User: What surface does this nanobody cover on its target, a Tail Collar domain protein from Eubacteriales?

Target sequence: METMLGEIELFPFTFVPRGWLLCNGQLLSIAQNQALYSLLRNSYGGDGRTTFALPNLLGTEPIPNTKFYIAIQGFYPTQG

Starting nanobody: EVQLVESGGGLVQAGGSLRLSCVASGITNFPDGAAWYRQPPGNERDWVATIVLRSTLYADSVKGRFTVSRDNAKNTLYLQMNSLEPEDTATYYCWDLRRKIWGQGTLVTVSS

Model: It covers a largely hydrophobic patch formed by the target's strand residues Ile8, Glu9 and Leu10 and loop residues including Tyr44, Thr60 and Pro62. Numbering runs sequentially along each chain, not by an antibody scheme. All structures and binding changes here are computed, and none is confirmed by experiment.

User: What does S55K do in CDR2?

Model: It gives a large predicted loss, so the starting design stays. The binder's Ser55 rests against target Ile8 and hydrogen-bonds to its backbone. With lysine, no reliable complex emerges, perhaps because the long, charged chain cannot reproduce that close fit.

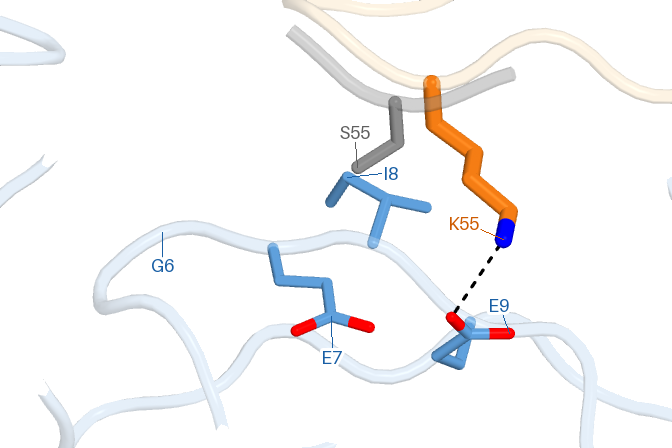
S55K is shown with the old side chain in gray, the new one in orange and target Gly6, Glu7, Ile8 and Glu9 in blue. In every panel, a dashed line is a polar contact in that particular model; only those that persist from model to model count as bonds in the text.

User: And R98L in CDR3?

Model: This ranks higher and becomes the running best. Arginine only grazes target Ser43 and Tyr44, whereas leucine settles against Tyr44, whose ring probably suits a nonpolar partner. Binder Leu97 also gains contact with target Leu57.

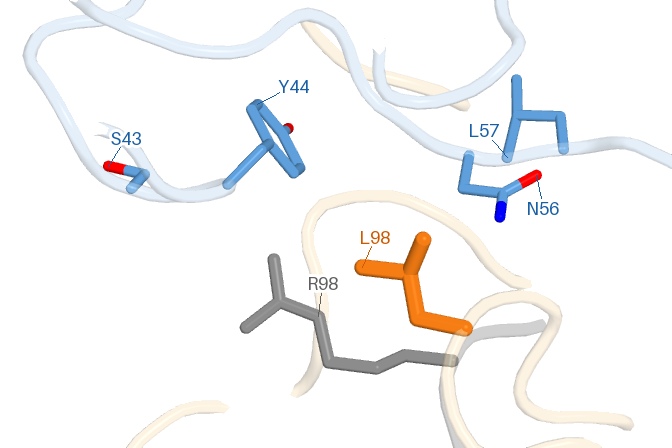
R98L is shown beside target Ser43, Tyr44 and Leu57.

User: What about R54I in CDR2?

Model: It is predicted to be harmless but no better, so arginine stays. Isoleucine keeps the contact with target Pro77 and adds Met4, Gly6 and Glu7. However, binder Trp95 loses target Thr60, which may offset those additions.

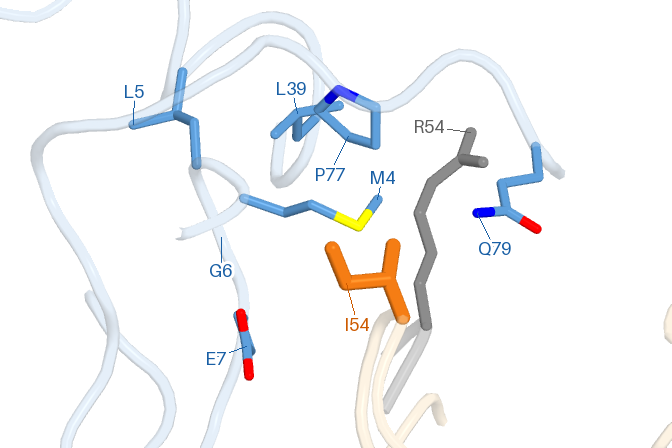
R54I is shown among target Met4, Gly6, Glu7 and Pro77.

User: How does the binder's L57V fare?

Model: It ranks far lower and is dropped. This CDR2 leucine lies against target Leu10 and Phe68, and the valine variant cannot be placed with confidence. Valine may be too short to cover that pair.

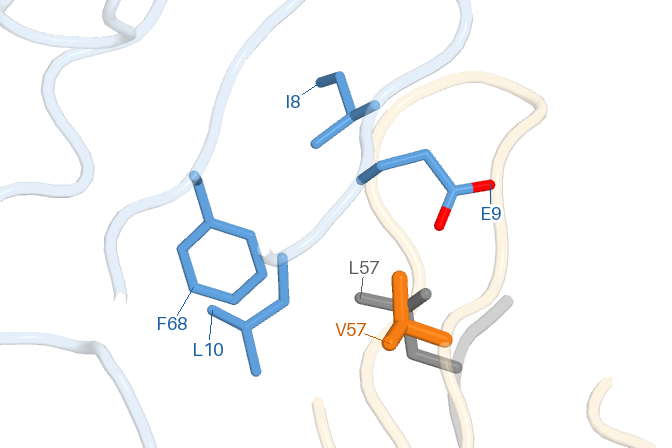
L57V is shown near target Leu10 and Phe68.

User: What happens with L97T, L98W and K100M together in CDR3?

Model: They are predicted to impair binding severely, and none is kept. Beforehand, Leu97 meets target Leu57, Thr60 and Phe68, Leu98 meets target Tyr44, and Lys100 skims target Leu58 and Thr60. The variant has no dependable pose. Lost hydrophobic cover or crowding could be responsible, but no mutation is isolated.

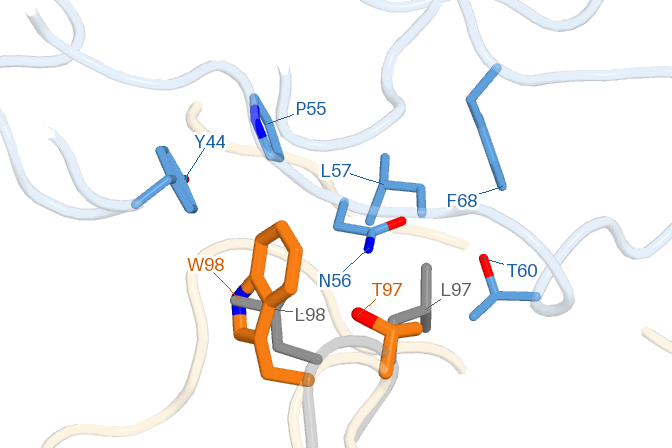
L97T and L98W are laid onto the earlier pose, near target Tyr44, Leu57 and Thr60.

User: And L57I in the binder?

Model: It is a predicted loss, so leucine remains. Isoleucine retains target Leu10 and Phe68 and even adds Glu9, so the contacts do not explain the result.

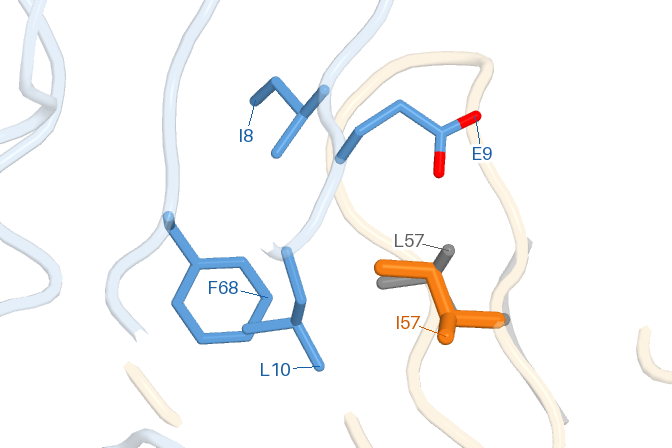
L57I is shown with target Glu9, Leu10 and Phe68.

User: What does G33F do in CDR1?

Model: It is predicted to improve binding and joins R98L in the running best. Glycine makes no lasting contact, while phenylalanine reaches target Ile8, Tyr44, Pro55 and Leu57. Binder Asp32 loses its hydrogen bond and packing with target Tyr44, and binder Ser55 its packing with target Ile8. Filling the hydrophobic space apparently outweighs those costs.

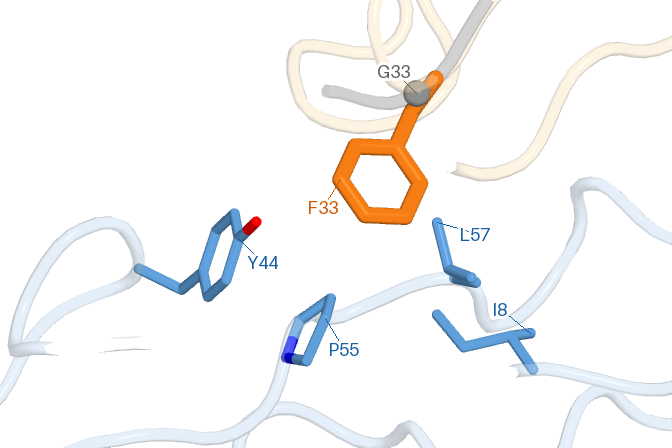
G33F is shown among target Ile8, Tyr44, Pro55 and Leu57.

User: How does R54I fare on this background?

Model: Here it ranks lower and is discarded. Arginine now touches target Met4, and isoleucine adds Gly6 and Glu7, but binder Lys100 loses target Thr60. Again, more contact here seems to cost contact in CDR3.

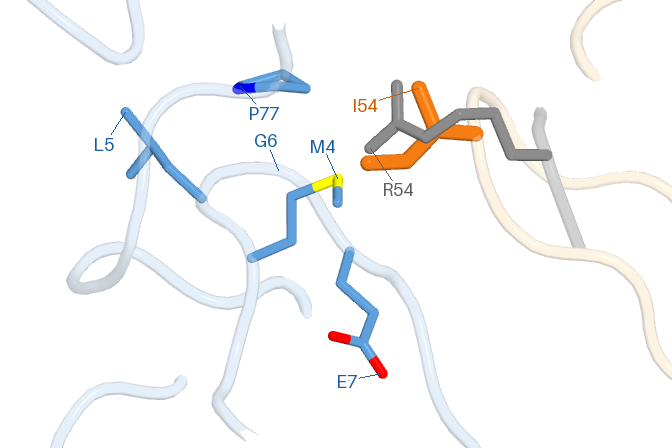
R54I is shown beside target Met4, Gly6 and Glu7.

User: What about combining F33M, V52Y and K100Y?

Model: That trial is a large predicted loss, and the running best stands. It replaces the Phe33 ring, CDR2's Val52 against target Ile8 and Phe68, and Lys100, which touches target Thr60 and hydrogen-bonds to the Asn56 backbone. No convincing complex results. Tyrosine may crowd valine's space, though any of the three could contribute.

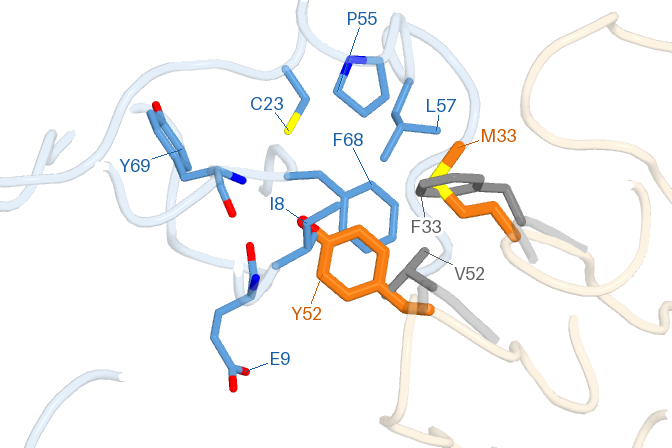
V52Y and F33M are laid onto the earlier pose, near target Ile8, Pro55 and Phe68.

User: And the binder's L57V, now that Phe33 is present?

Model: It is predicted to be harmful and is dropped again. Leucine reaches target Leu10 and Phe68, whereas valine holds no stable contact, consistent with insufficient reach.

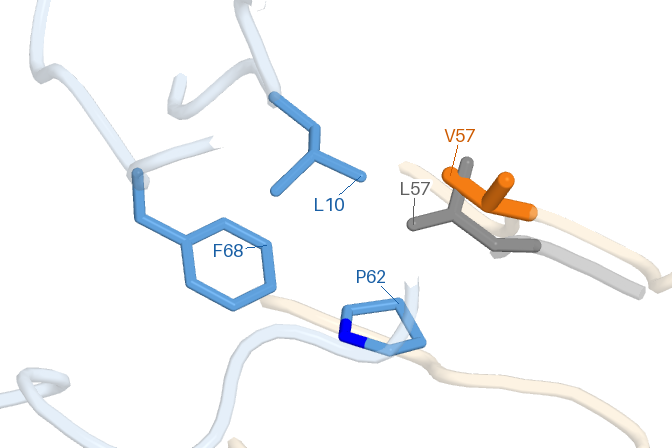
L57V is shown with target Leu10, Pro62 and Phe68.

User: What do F33E, L57Y and L97R do together?

Model: They rank far lower and are not kept. Originally, binder Phe33 sits by target Ile8 and Tyr44, binder Leu57 by target Leu10 and Phe68, and binder Leu97 by target Leu57 and Thr60. The variant's placement is uncertain. Putting two charges on largely nonpolar surface is a plausible cause, although the individual effects are unknown.

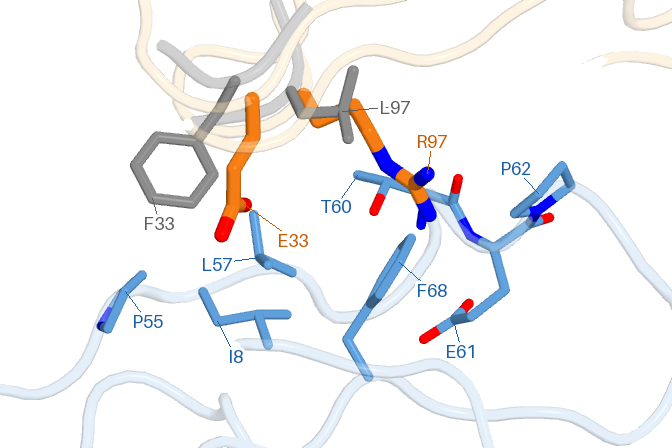
L97R and F33E are laid onto the earlier pose, near target Ile8, Leu57 and Thr60.

User: What about L53G in CDR2?

Model: It is predicted to impair binding, so leucine stays. Removing the side chain removes its contact with target Ile8, and glycine may also loosen the loop.

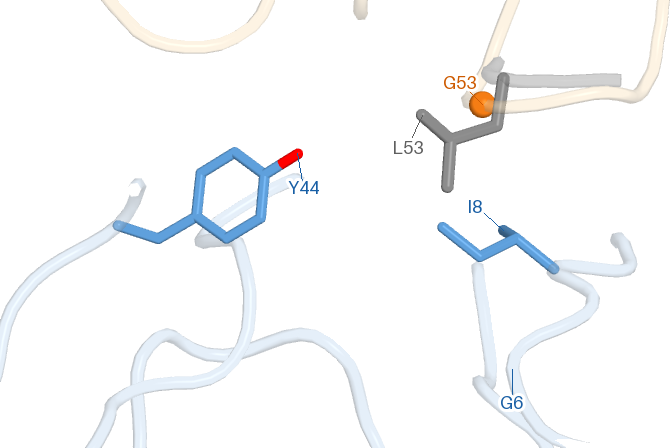
L53G is shown beside target Gly6, Ile8 and Tyr44.

User: And R54W?

Model: It ranks about level and is not adopted. Tryptophan touches target Met4, as arginine does, and adds Gly6. Extra bulk seems to offer little here.

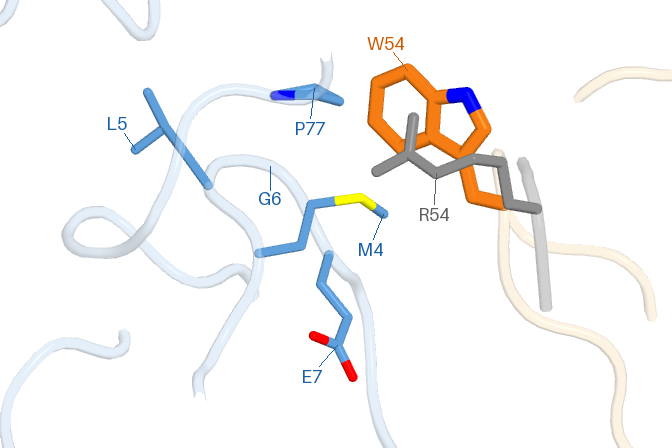
R54W is shown near target Met4, Gly6 and Pro77.

User: How does W95Y fare in CDR3?

Model: It is predicted to be harmless, leaving the running best unchanged. Either ring rests on target Thr60, and binder Leu97 picks up target Phe68 in the variant. The smaller aromatic appears sufficient.

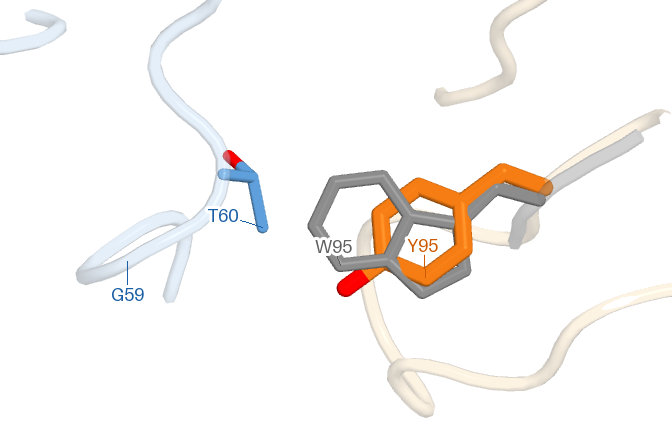
W95Y is shown with target Gly59 and Thr60.

User: What happens with F33Y, R54K and L57M?

Model: The set is a predicted loss and is discarded. Tyr33 keeps target Ile8, Tyr44 and Leu57 and hydrogen-bonds to Tyr44, but loses Pro55. Lys54 gives up target Met4, Met57 retains target Leu10 and Phe68, and binder Leu97 gains Phe68. No single cause is identifiable, but an added hydrogen bond does not guarantee a predicted gain.

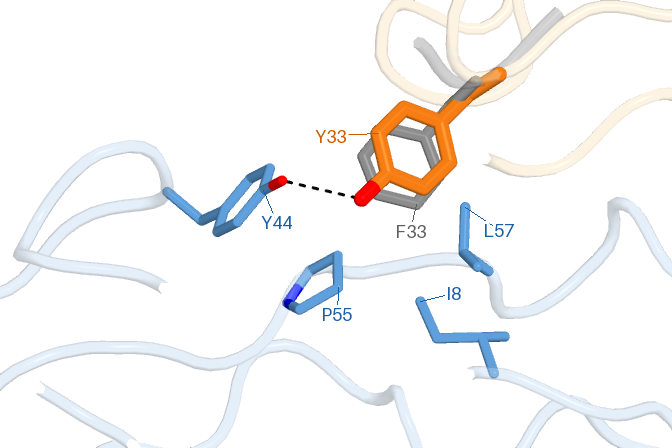
F33Y is shown among target Ile8, Tyr44, Pro55 and Leu57.

User: And V52P?

Model: It is predicted to be very harmful, so valine remains. Proline keeps target Ile8 but loses Phe68. Binder Thr50 picks up that ring, and binder Asp32 hydrogen-bonds to target Tyr44, so contacts alone hardly explain so large a drop. Proline's constrained backbone may distort CDR2.

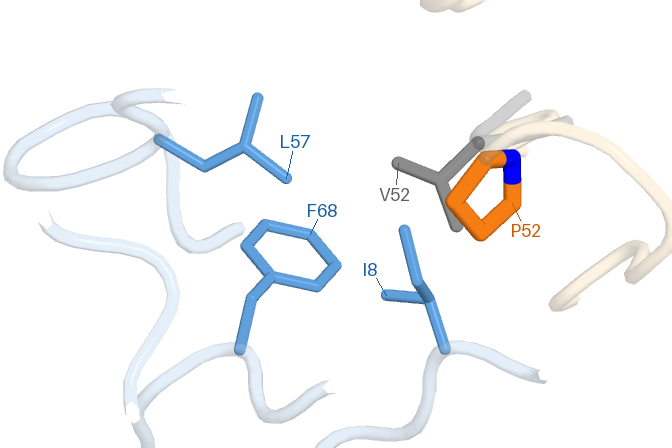
V52P is shown beside target Ile8, Leu57 and Phe68.

User: What about F33I, L57F and K100R together?

Model: They give a predicted gain, and all three enter the running best. Ile33 retains only target Tyr44 and Pro55, while Phe57 adds target Ile8 and Glu9 to Leu10 and Phe68. Arg100 stays against target Thr60 and moves the backbone hydrogen bond from target Asn56 to Leu58. Binder Val52, Arg54 and Ser55 gain packing with target Leu57, Pro77 and Ile8, respectively. Broader coverage of the strand may help, but no mutation can take sole credit.

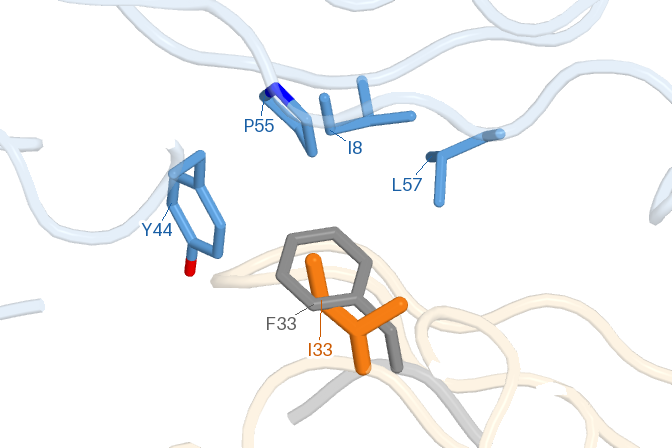
F33I is shown among target Ile8, Tyr44, Pro55 and Leu57.

User: What does L53V do?

Model: It ranks far lower and is dropped. Leucine now bridges target Ile8 and Tyr44, and the valine variant finds no trustworthy pose. Together with the glycine trial, this suggests that the position needs leucine's length.

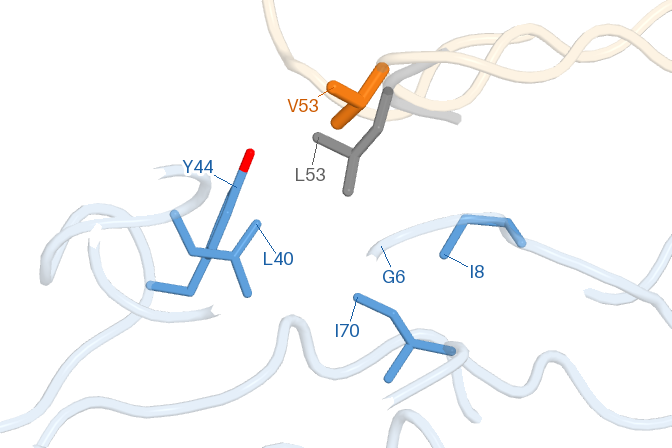
L53V is laid onto the earlier pose, near target Ile8, Leu40 and Tyr44.

User: And T50S in CDR2?

Model: It is a predicted loss, so threonine stays. Threonine brushes target Pro62 and Phe68, while serine brushes only Pro62, and binder Val52 loses target Leu57. Threonine's methyl group may support the neighboring packing.

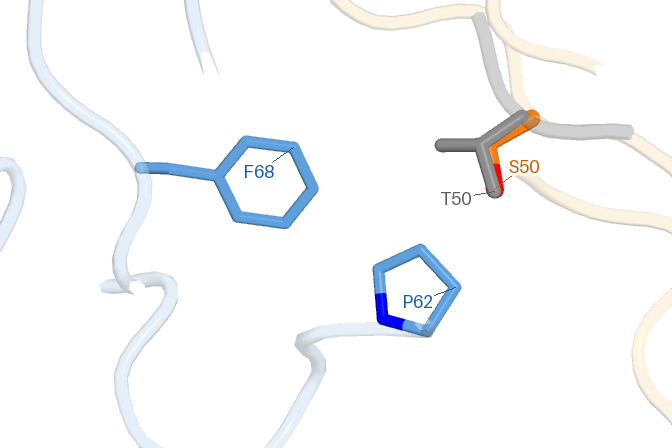
T50S is shown with target Pro62 and Phe68.

User: Which design ranks highest overall?

Model: The one carrying G33I, L57F, R98L and K100R relative to the start. It ranks far higher than the starting nanobody, and its interface is predicted with confidence.

Final sequence: EVQLVESGGGLVQAGGSLRLSCVASGITNFPDIAAWYRQPPGNERDWVATIVLRSTFYADSVKGRFTVSRDNAKNTLYLQMNSLEPEDTATYYCWDLLRRIWGQGTLVTVSS

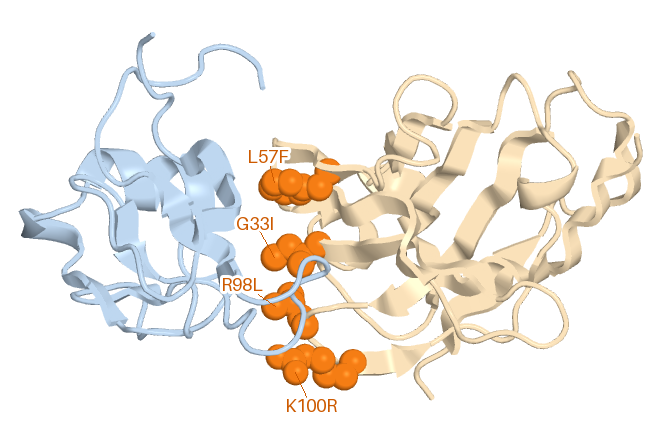
The final complex is shown with the target in pale blue, the binder in pale orange and the side chains that differ from the start as orange spheres.

User: What does this target want from a binder?

Model: The predictions favor well-fitted hydrophobic side chains over the target's Ile8, Leu10, Tyr44, Pro55, Leu57 and Phe68. On the binder, that means isoleucine or phenylalanine at 33, valine at 52, leucine at 53, 97 and 98, and phenylalanine or leucine at 57. Ile33 and Phe57 are supported only as a set with Arg100.

Around this core, binder Ser55, Arg100 and Arg54 hydrogen-bond to the target backbone at Ile8, Leu58 and Gly80, respectively, and framework Trp47 covers target Pro62 and Ile63. Binder position 95 accepts tryptophan or tyrosine, while hydrophobic replacements at 54 bring no predicted gain.

The predictions disfavor lysine at 55, proline at 52, shorter side chains at 50 and 53, and valine or isoleucine at 57. Charges at 33 and 97 also look best avoided, although that evidence comes from a combined trial.